# Minibinder variants against an ECF sigma factor

The target was the RNA polymerase sigma-70 factor (ECF subfamily) from Sunxiuqinia.

Target sequence: MIVRSEALRKDKHISLSEKELLVKLNRGDVEAFNRLFRSFYKPLYFYVFRITGESEASKDILQDVFSQLWKERNNLPIRYSLNGYLYRMARNKSLNYIQQKKREDLRNKDYRNALLHSIDSENQADRKELLRLVDQQVSEFPSRQKQVFLLSRQQGLTHREIAEHLNLSPKTVESLIYRSLRRLKNNLKNFF

Starting binder: MKRLYRIFVLKFKDKKGHTIYNLMLVDVKDPDSVSLVPIDANTGGAFGFGVSDEAYKRVTERVNDPKVLKKLLDLAKKYAGKTIYEVLP

Modelled complex:
Amino acid sequence: MIVRSEALRKDKHISLSEKELLVKLNRGDVEAFNRLFRSFYKPLYFYVFRITGESEASKDILQDVFSQLWKERNNLPIRYSLNGYLYRMARNKSLNYIQQKKREDLRNKDYRNALLHSIDSENQADRKELLRLVDQQVSEFPSRQKQVFLLSRQQGLTHREIAEHLNLSPKTVESLIYRSLRRLKNNLKNFF
Amino acid sequence: MKRLYRIFVLKFKDKKGHTIYNLMLVDVKDPDSVSLVPIDANTGGAFGFGVSDEAYKRVTERVNDPKVLKKLLDLAKKYAGKTIYEVLP
Repeated sequence: MIVRSEALRKDKHISLSEKELLVKLNRGDVEAFNRLFRSFYKPLYFYVFRITGESEASKDILQDVFSQLWKERNNLPIRYSLNGYLYRMARNKSLNYIQQKKREDLRNKDYRNALLHSIDSENQADRKELLRLVDQQVSEFPSRQKQVFLLSRQQGLTHREIAEHLNLSPKTVESLIYRSLRRLKNNLKNFF
Repeated sequence: MKRLYRIFVLKFKDKKGHTIYNLMLVDVKDPDSVSLVPIDANTGGAFGFGVSDEAYKRVTERVNDPKVLKKLLDLAKKYAGKTIYEVLP
């Protein structure tokens, strides 16, 4: 039973590192920003992912967090806790994303709603597992099909917007998305 | 060696009034490999940050290569506010 020694080690390193990091960040130290990004990106990502349930949305939120930190790097409004500041910002941006996504889902239907509807998953663990398997399957798509599918899923772009971005016809975009959804449905049939 | 990246481009003004394009590069084959590249459009200066030693080394080489940095800035200006997929050396 060695939980106590592991916890003590973590408290000691985190406390000292955060204090030094905060001082250097407020001086505009670029290497301090690098340490911040390396130390906090992954923990913040998992925190945000627990709220959003979406890998790419979580990355976008993290980019927004670190962009704001970069913008304010010489005058950070941090008085007591770098850790608390980062998690509060990440939480606020995640909640704003959830509200915005809720309104978009009410106004528009897309392939994502059709896929989730056909899968009939009712709990967060099954949903998280499904999204992980979908990401794995998508990584195996041919390059063009993957591009089209990721742009549609991650950014909520219309088929027309994707077509314009990739210089494809909207019909070609619709076909690639249909083939993607059909392949996912076939390969993940245990969830249907 | 060339790699395919998902690149998201944010644009904002810093306190000096400089236009900053901040790019996030996510390796499509290794989505945990994430880099951040703030580029100052007024000076052409850029920094590279990576979540790992490998990501940091690779992004640093890219921002220090004038041809690659020019490509990144051109992409940032063209696609600000959007997500794109691009091959980088």

All structures and binding outcomes here are predictions, with no experimental measurements behind them.

## 1. Y56→L/Y85→A

The binder changes Y56→L/Y85→A gave a large predicted loss against the starting design, which served as the baseline. Binder Y56 had hydrogen-bonded to target E31 and rested against N34, while binder Y85 lay against target Q147, L150 and L151 and hydrogen-bonded to Q154. The mutant could not be placed reliably on the target. Losing either ring and its hydroxyl could have been responsible.

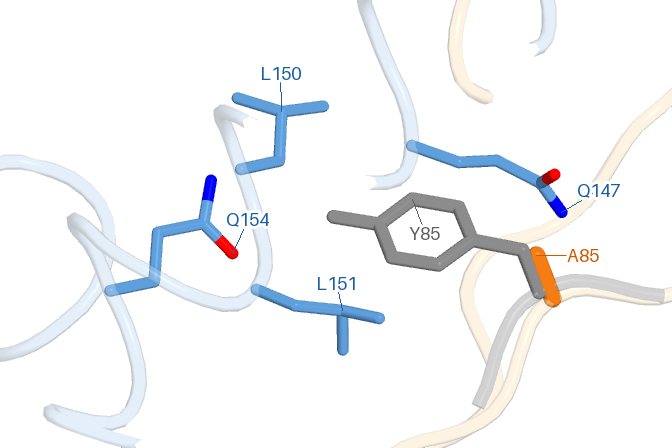
Y85→A laid onto the baseline pose, with the old side chain gray, the new one orange and target Q147, L150, L151 and Q154 blue. Throughout, dashed lines are the polar contacts of just the one model drawn; a bond that most other predictions lack is treated as absent in the text.

## 2. L23→V/D53→L

With L23→V/D53→L, predicted binding was greatly reduced, and no dependable complex emerged. Binder L23 had only grazed target Q63, but D53, in the binder's first helix, had formed a salt bridge with target R38. Leucine cannot pair with that charge, making D53→L the likelier cause, although it was not tested alone.

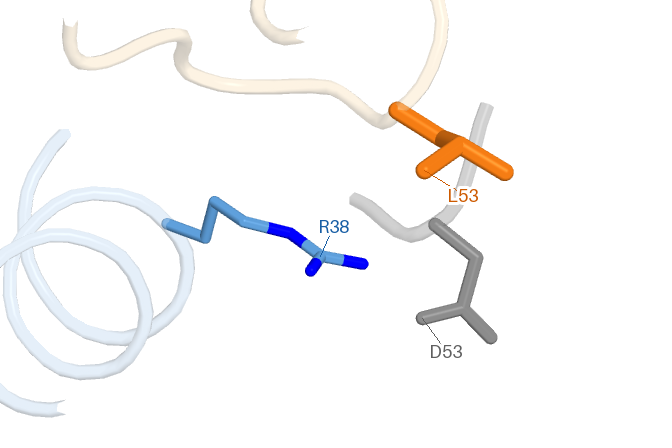
D53→L beside target R38.

## 3. L10→Q/G50→M

The L10→Q/G50→M mutant came out far behind in the prediction, with an uncertain binding mode. Glutamine put a polar group where binder L10 had nestled against target Q63 and D64. Methionine added bulk where binder G50 had skimmed target N34, F37 and R38, possibly crowding that surface.

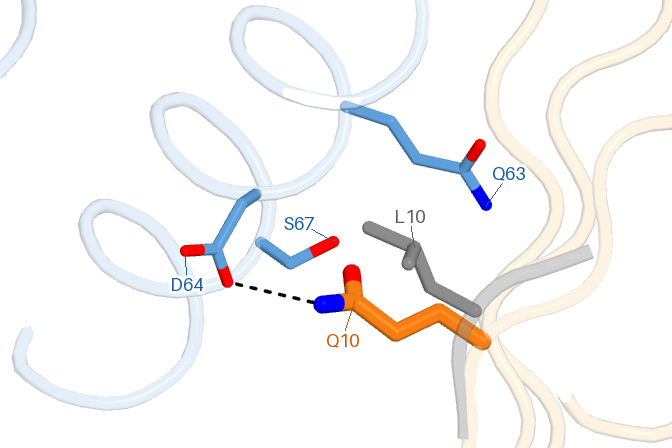
L10→Q with target Q63, D64 and S67.

## 4. F12→N/S52→D

F12→N/S52→D left predicted binding essentially unchanged, and neither change was kept. Binder N12 preserved the phenylalanine's contact with target K71 and added a hydrogen bond to S67, while binder position 52 still hardly reached target R38. The binder shifted, and its F8 traded packing against target Q63 for K59 and D60. An aromatic ring at position 12 appeared dispensable.

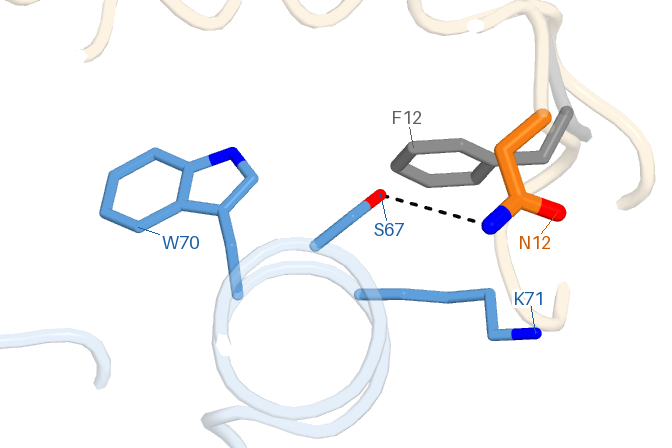
F12→N near target S67, W70 and K71.

## 5. S35→F/F49→K

The modelled interface deteriorated sharply with S35→F/F49→K, leaving no trustworthy pose. Binder F49 had occupied a mostly hydrophobic patch formed by target V30, F33, N34, F37 and W70, whereas binder S35 had only brushed F37. Placing a charged lysine in that patch was probably costly, though the added bulk at position 35 may have contributed.

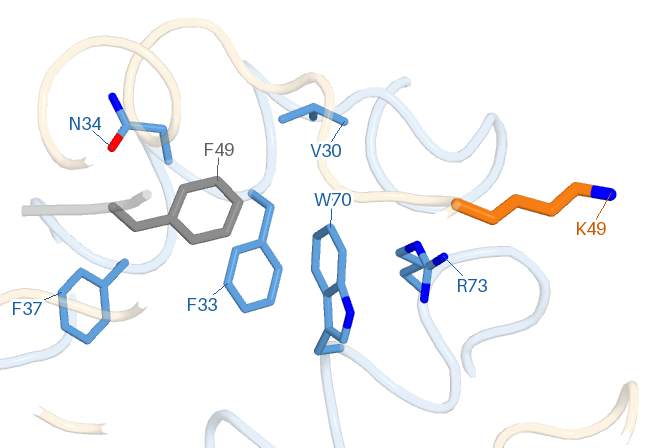
F49→K laid onto the baseline pose, with target V30, F33, N34, F37 and W70.

## 6. K15→E/Y85→L

K15→E/Y85→L produced a large predicted loss and an unresolved binding mode. The charge reversal affected a binder loop residue that had scarcely met target N75. Leucine at binder position 85 remained hydrophobic, as would suit target L150 and L151, but lacked the tyrosine's reach and its hydroxyl for bonding to target Q154. The two effects could not be separated.

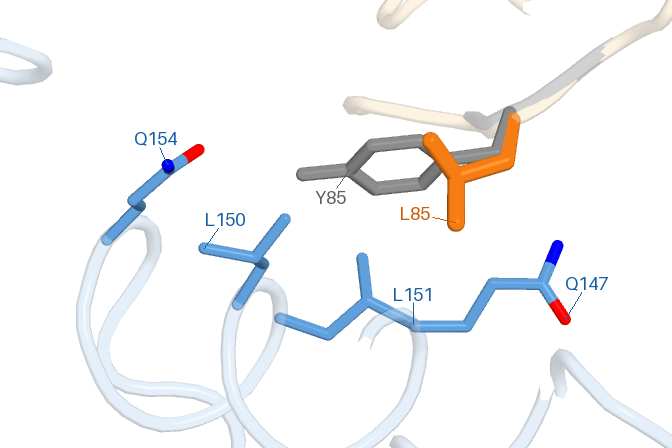
Y85→L laid onto the baseline pose, with target Q147, L150, L151 and Q154.

## 7. V9→R/V34→L

V9→R/V34→L fell far behind the baseline in the prediction and gave no reliable placement. Binder V9 had made only glancing contact with target Q63, and binder V34 had sat against target Y41. Arginine may have disturbed the binder's first strand, or leucine may have fitted poorly beside Y41; the contacts did not settle it.

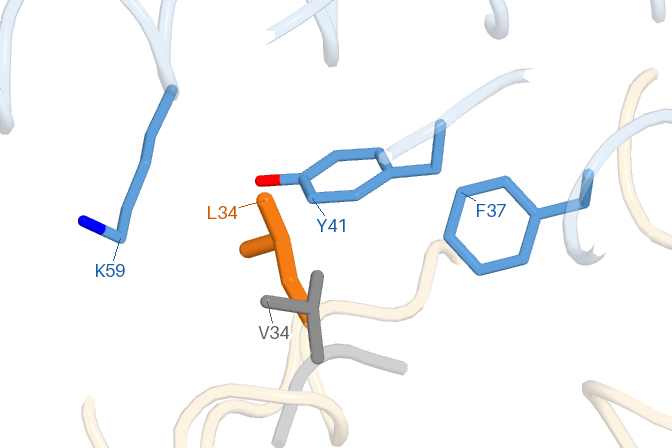
V34→L laid onto the baseline pose, with target F37, Y41 and K59.

## 8. G50→W/T83→G

Predicted binding was strongly reduced by G50→W/T83→G, and the binder's position became uncertain. Tryptophan placed a bulky ring at binder position 50, close to target N34, F37 and R38, again suggesting crowding. Glycine at position 83 removed the side chain that had met target Q155 and may also have loosened the binder's fifth strand.

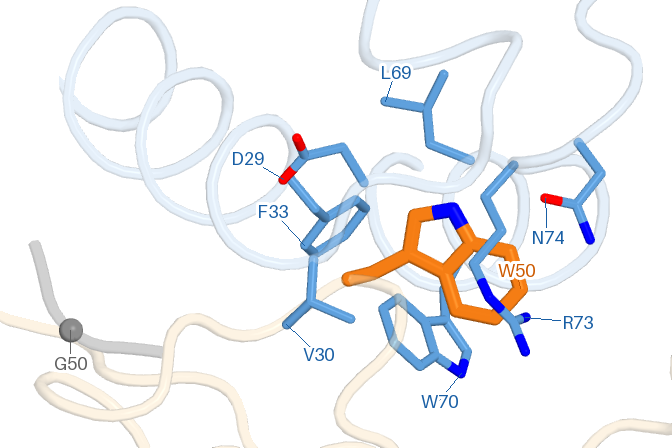
G50→W laid onto the baseline pose, with target residues including V30, F33, W70 and R73.

## 9. S52→E/Y56→L

A large predicted loss followed S52→E/Y56→L, with no credible complex. Binder S52 had been at the fringe of target R38 and had accepted an acidic residue in mutant 4. Suspicion therefore fell mainly on Y56→L, which removed the ring lying against target N34 and the hydroxyl bonded to E31, though glutamate was not ruled out.

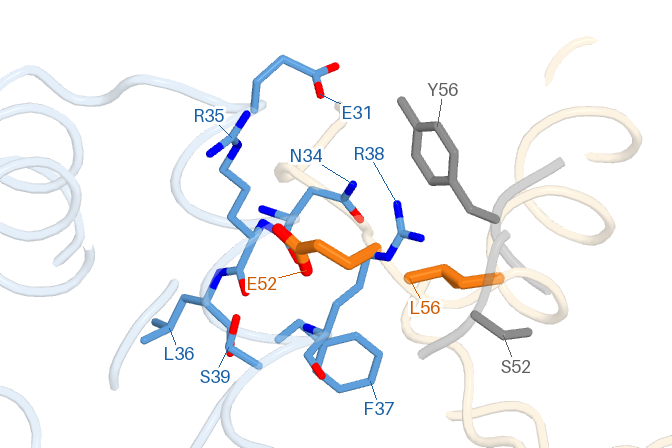
S52→E/Y56→L laid onto the baseline pose, with target residues including E31, N34 and R38.

## 10. F49→Y/G50→V

With F49→Y/G50→V, the modelled interface deteriorated severely, and its geometry could not be trusted. Tyrosine kept the ring at binder position 49 but brought a hydroxyl toward hydrophobic target V30, F33, F37 and W70, while valine added a branched side chain next door. Every mutant replacing G50 fared very poorly, but each also carried another change.

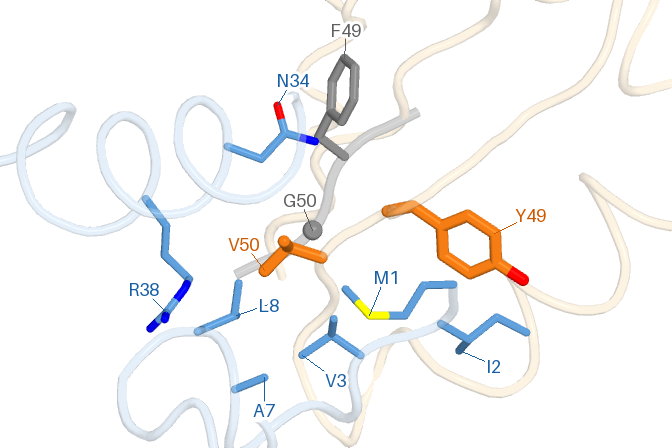
F49→Y/G50→V with target M1, I2, V3, A7, L8, N34 and R38.

## 11. V9→Q/Y85→Q

The V9→Q/Y85→Q mutant came out far behind in the prediction and lacked a well-defined pose. At binder position 85, glutamine could still form hydrogen bonds but offered target L150 and L151 no aromatic face. Binder V9 had hardly engaged target Q63, so any cost there more plausibly involved the binder's own fold.

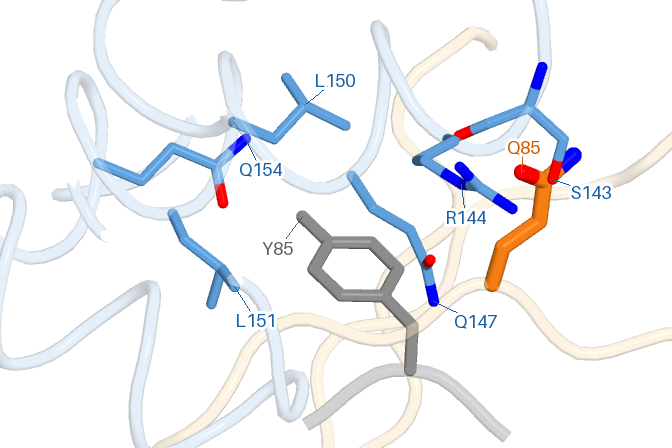
Y85→Q laid onto the baseline pose, with target residues including Q147, L150, L151 and Q154.

## 12. F47→M/Y56→I

F47→M/Y56→I reduced predicted binding, less severely than the earlier losses, and the starting design remained the baseline. Binder M47 still contacted target V30 and W70, and binder I56 still met target N34 but could not hydrogen-bond to E31. The pose shifted, and binder G50 gained a backbone hydrogen bond to N34. That apparently did not compensate for the missing hydroxyl or aromatic surfaces.

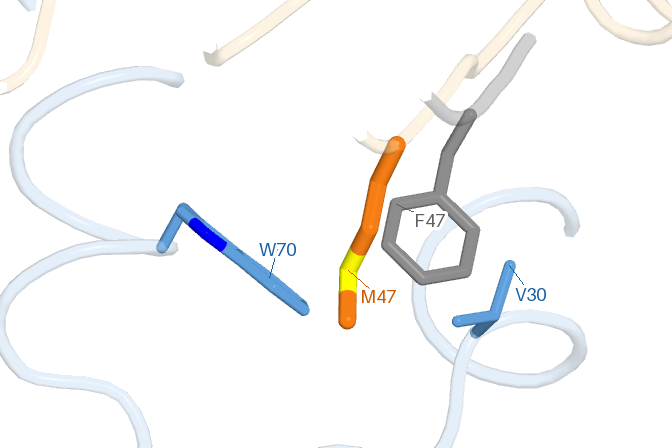
F47→M against target V30 and W70.

## 13. K13→M/P38→F

K13→M/P38→F gave a large predicted gain and became the baseline. In the binder's third strand, P38 had packed only against target W70, whereas F38 also reached F33 and S67. Binder N22 gained a hydrogen bond to target Q63. Because binder position 13 stayed marginal to target K71, fuller coverage of the aromatic patch by F38 was the likelier explanation, although neither change was tested alone.

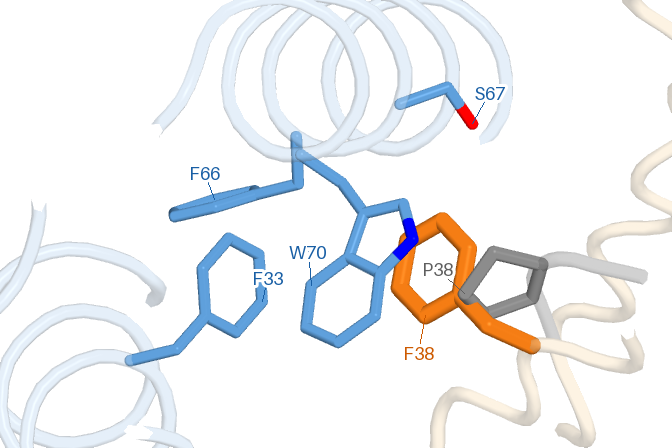
P38→F with target F33, F66, S67 and W70.

## 14. F8→R/G45→K

The modelled interface improved with F8→R/G45→K, and both changes were carried forward. Binder R8 retained the phenylalanine's packing against target D60 and Q63 and its backbone hydrogen bond to Q63. It added salt bridges to target D60 and D64, plus hydrogen bonds to Q63 and the backbone of D60. Binder position 45 made no persistent contact before or after, so charge pairing by R8 probably explained the gain.

Elsewhere, binder P31 gained a backbone hydrogen bond to target K59, and binder L36 exchanged target F66 for Q63. Binder N22 lost its hydrogen bond to target S67, and binder F38 lost contact with target F33.

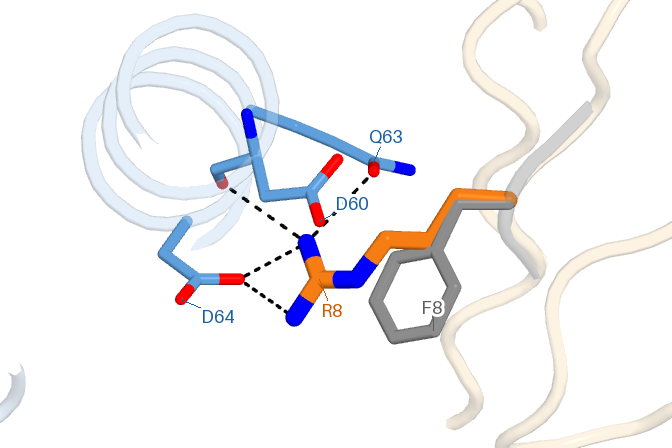
F8→R with target D60, Q63 and D64, the previous binder laid onto the new pose.

## 15. F12→Q/N22→S

F12→Q/N22→S came out about level in the prediction and was not adopted. Binder Q12 kept the contact with target K71, also leaned on S67 and hydrogen-bonded to its backbone. Binder S22 preserved the asparagine's hydrogen bonds to target Q63 and added one to S67. Binder F38 regained target F33, but binder L36 lost target Q63 and binder G50 lost its backbone bond to target N34. These exchanges may have cancelled out.

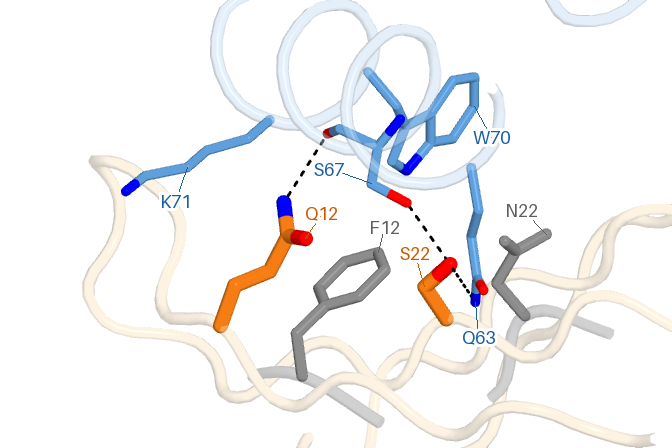
F12→Q/N22→S with target Q63, S67, W70 and K71.

## 16. M24→S/S52→D

Predicted binding was about the same with M24→S/S52→D, so the baseline stood. Binder S24 kept the methionine's contact with target Q63 but no longer reached K59, suggesting that this contact mattered little. As in mutant 4, binder D52 only grazed target R38 and formed no salt bridge.

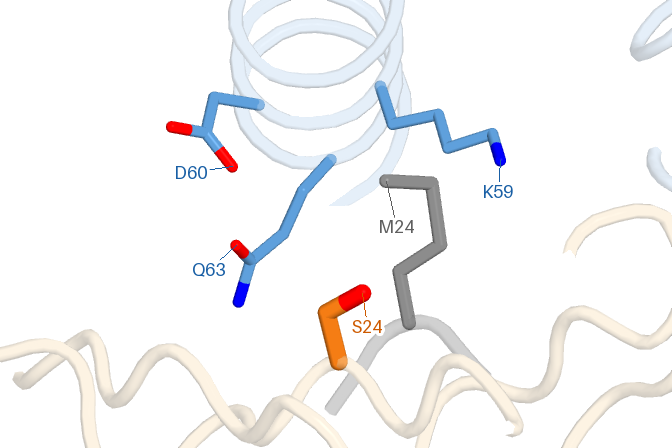
M24→S near target K59, D60 and Q63.

## Best design and target preferences

The best design was mutant 14, which carried F8→R/K13→M/P38→F/G45→K. It came out far ahead of the start in the prediction, with a confidently modelled interface.

Final binder: MKRLYRIRVLKFMDKKGHTIYNLMLVDVKDPDSVSLVFIDANTGKAFGFGVSDEAYKRVTERVNDPKVLKKLLDLAKKYAGKTIYEVLP

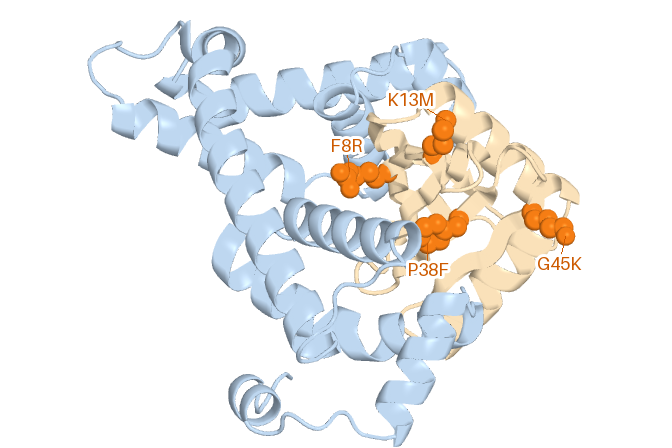
The final complex, with the target pale blue, the binder pale orange and the side chains of F8→R/K13→M/P38→F/G45→K as orange spheres.

The predictions favored hydrophobic cover for target V30, F33, F37, Y41 and W70, supplied by phenylalanines at binder positions 38, 47 and 49 and by aliphatic V34, L36 and V51. They also favored complementary charges: binder R6 and R8 facing acidic target E56, D60 and D64, and binder D53 facing target R38. Binder positions 8 and 22 hydrogen-bonded to target Q63, and tyrosine was the best residue tried at binder position 56, beside target N34. Polar replacements were tolerated at binder positions 12, 22 and 24, as was aspartate at 52.

The predictions argued against added charge or polarity at binder position 49, bulk at 50, and aliphatic replacements at 53 or 56. Mutants replacing binder V9 or Y85 also fared very poorly, although neither residue was a steady contact in the final interface. Because all changes came in pairs, these preferences remained inferences about the individual positions.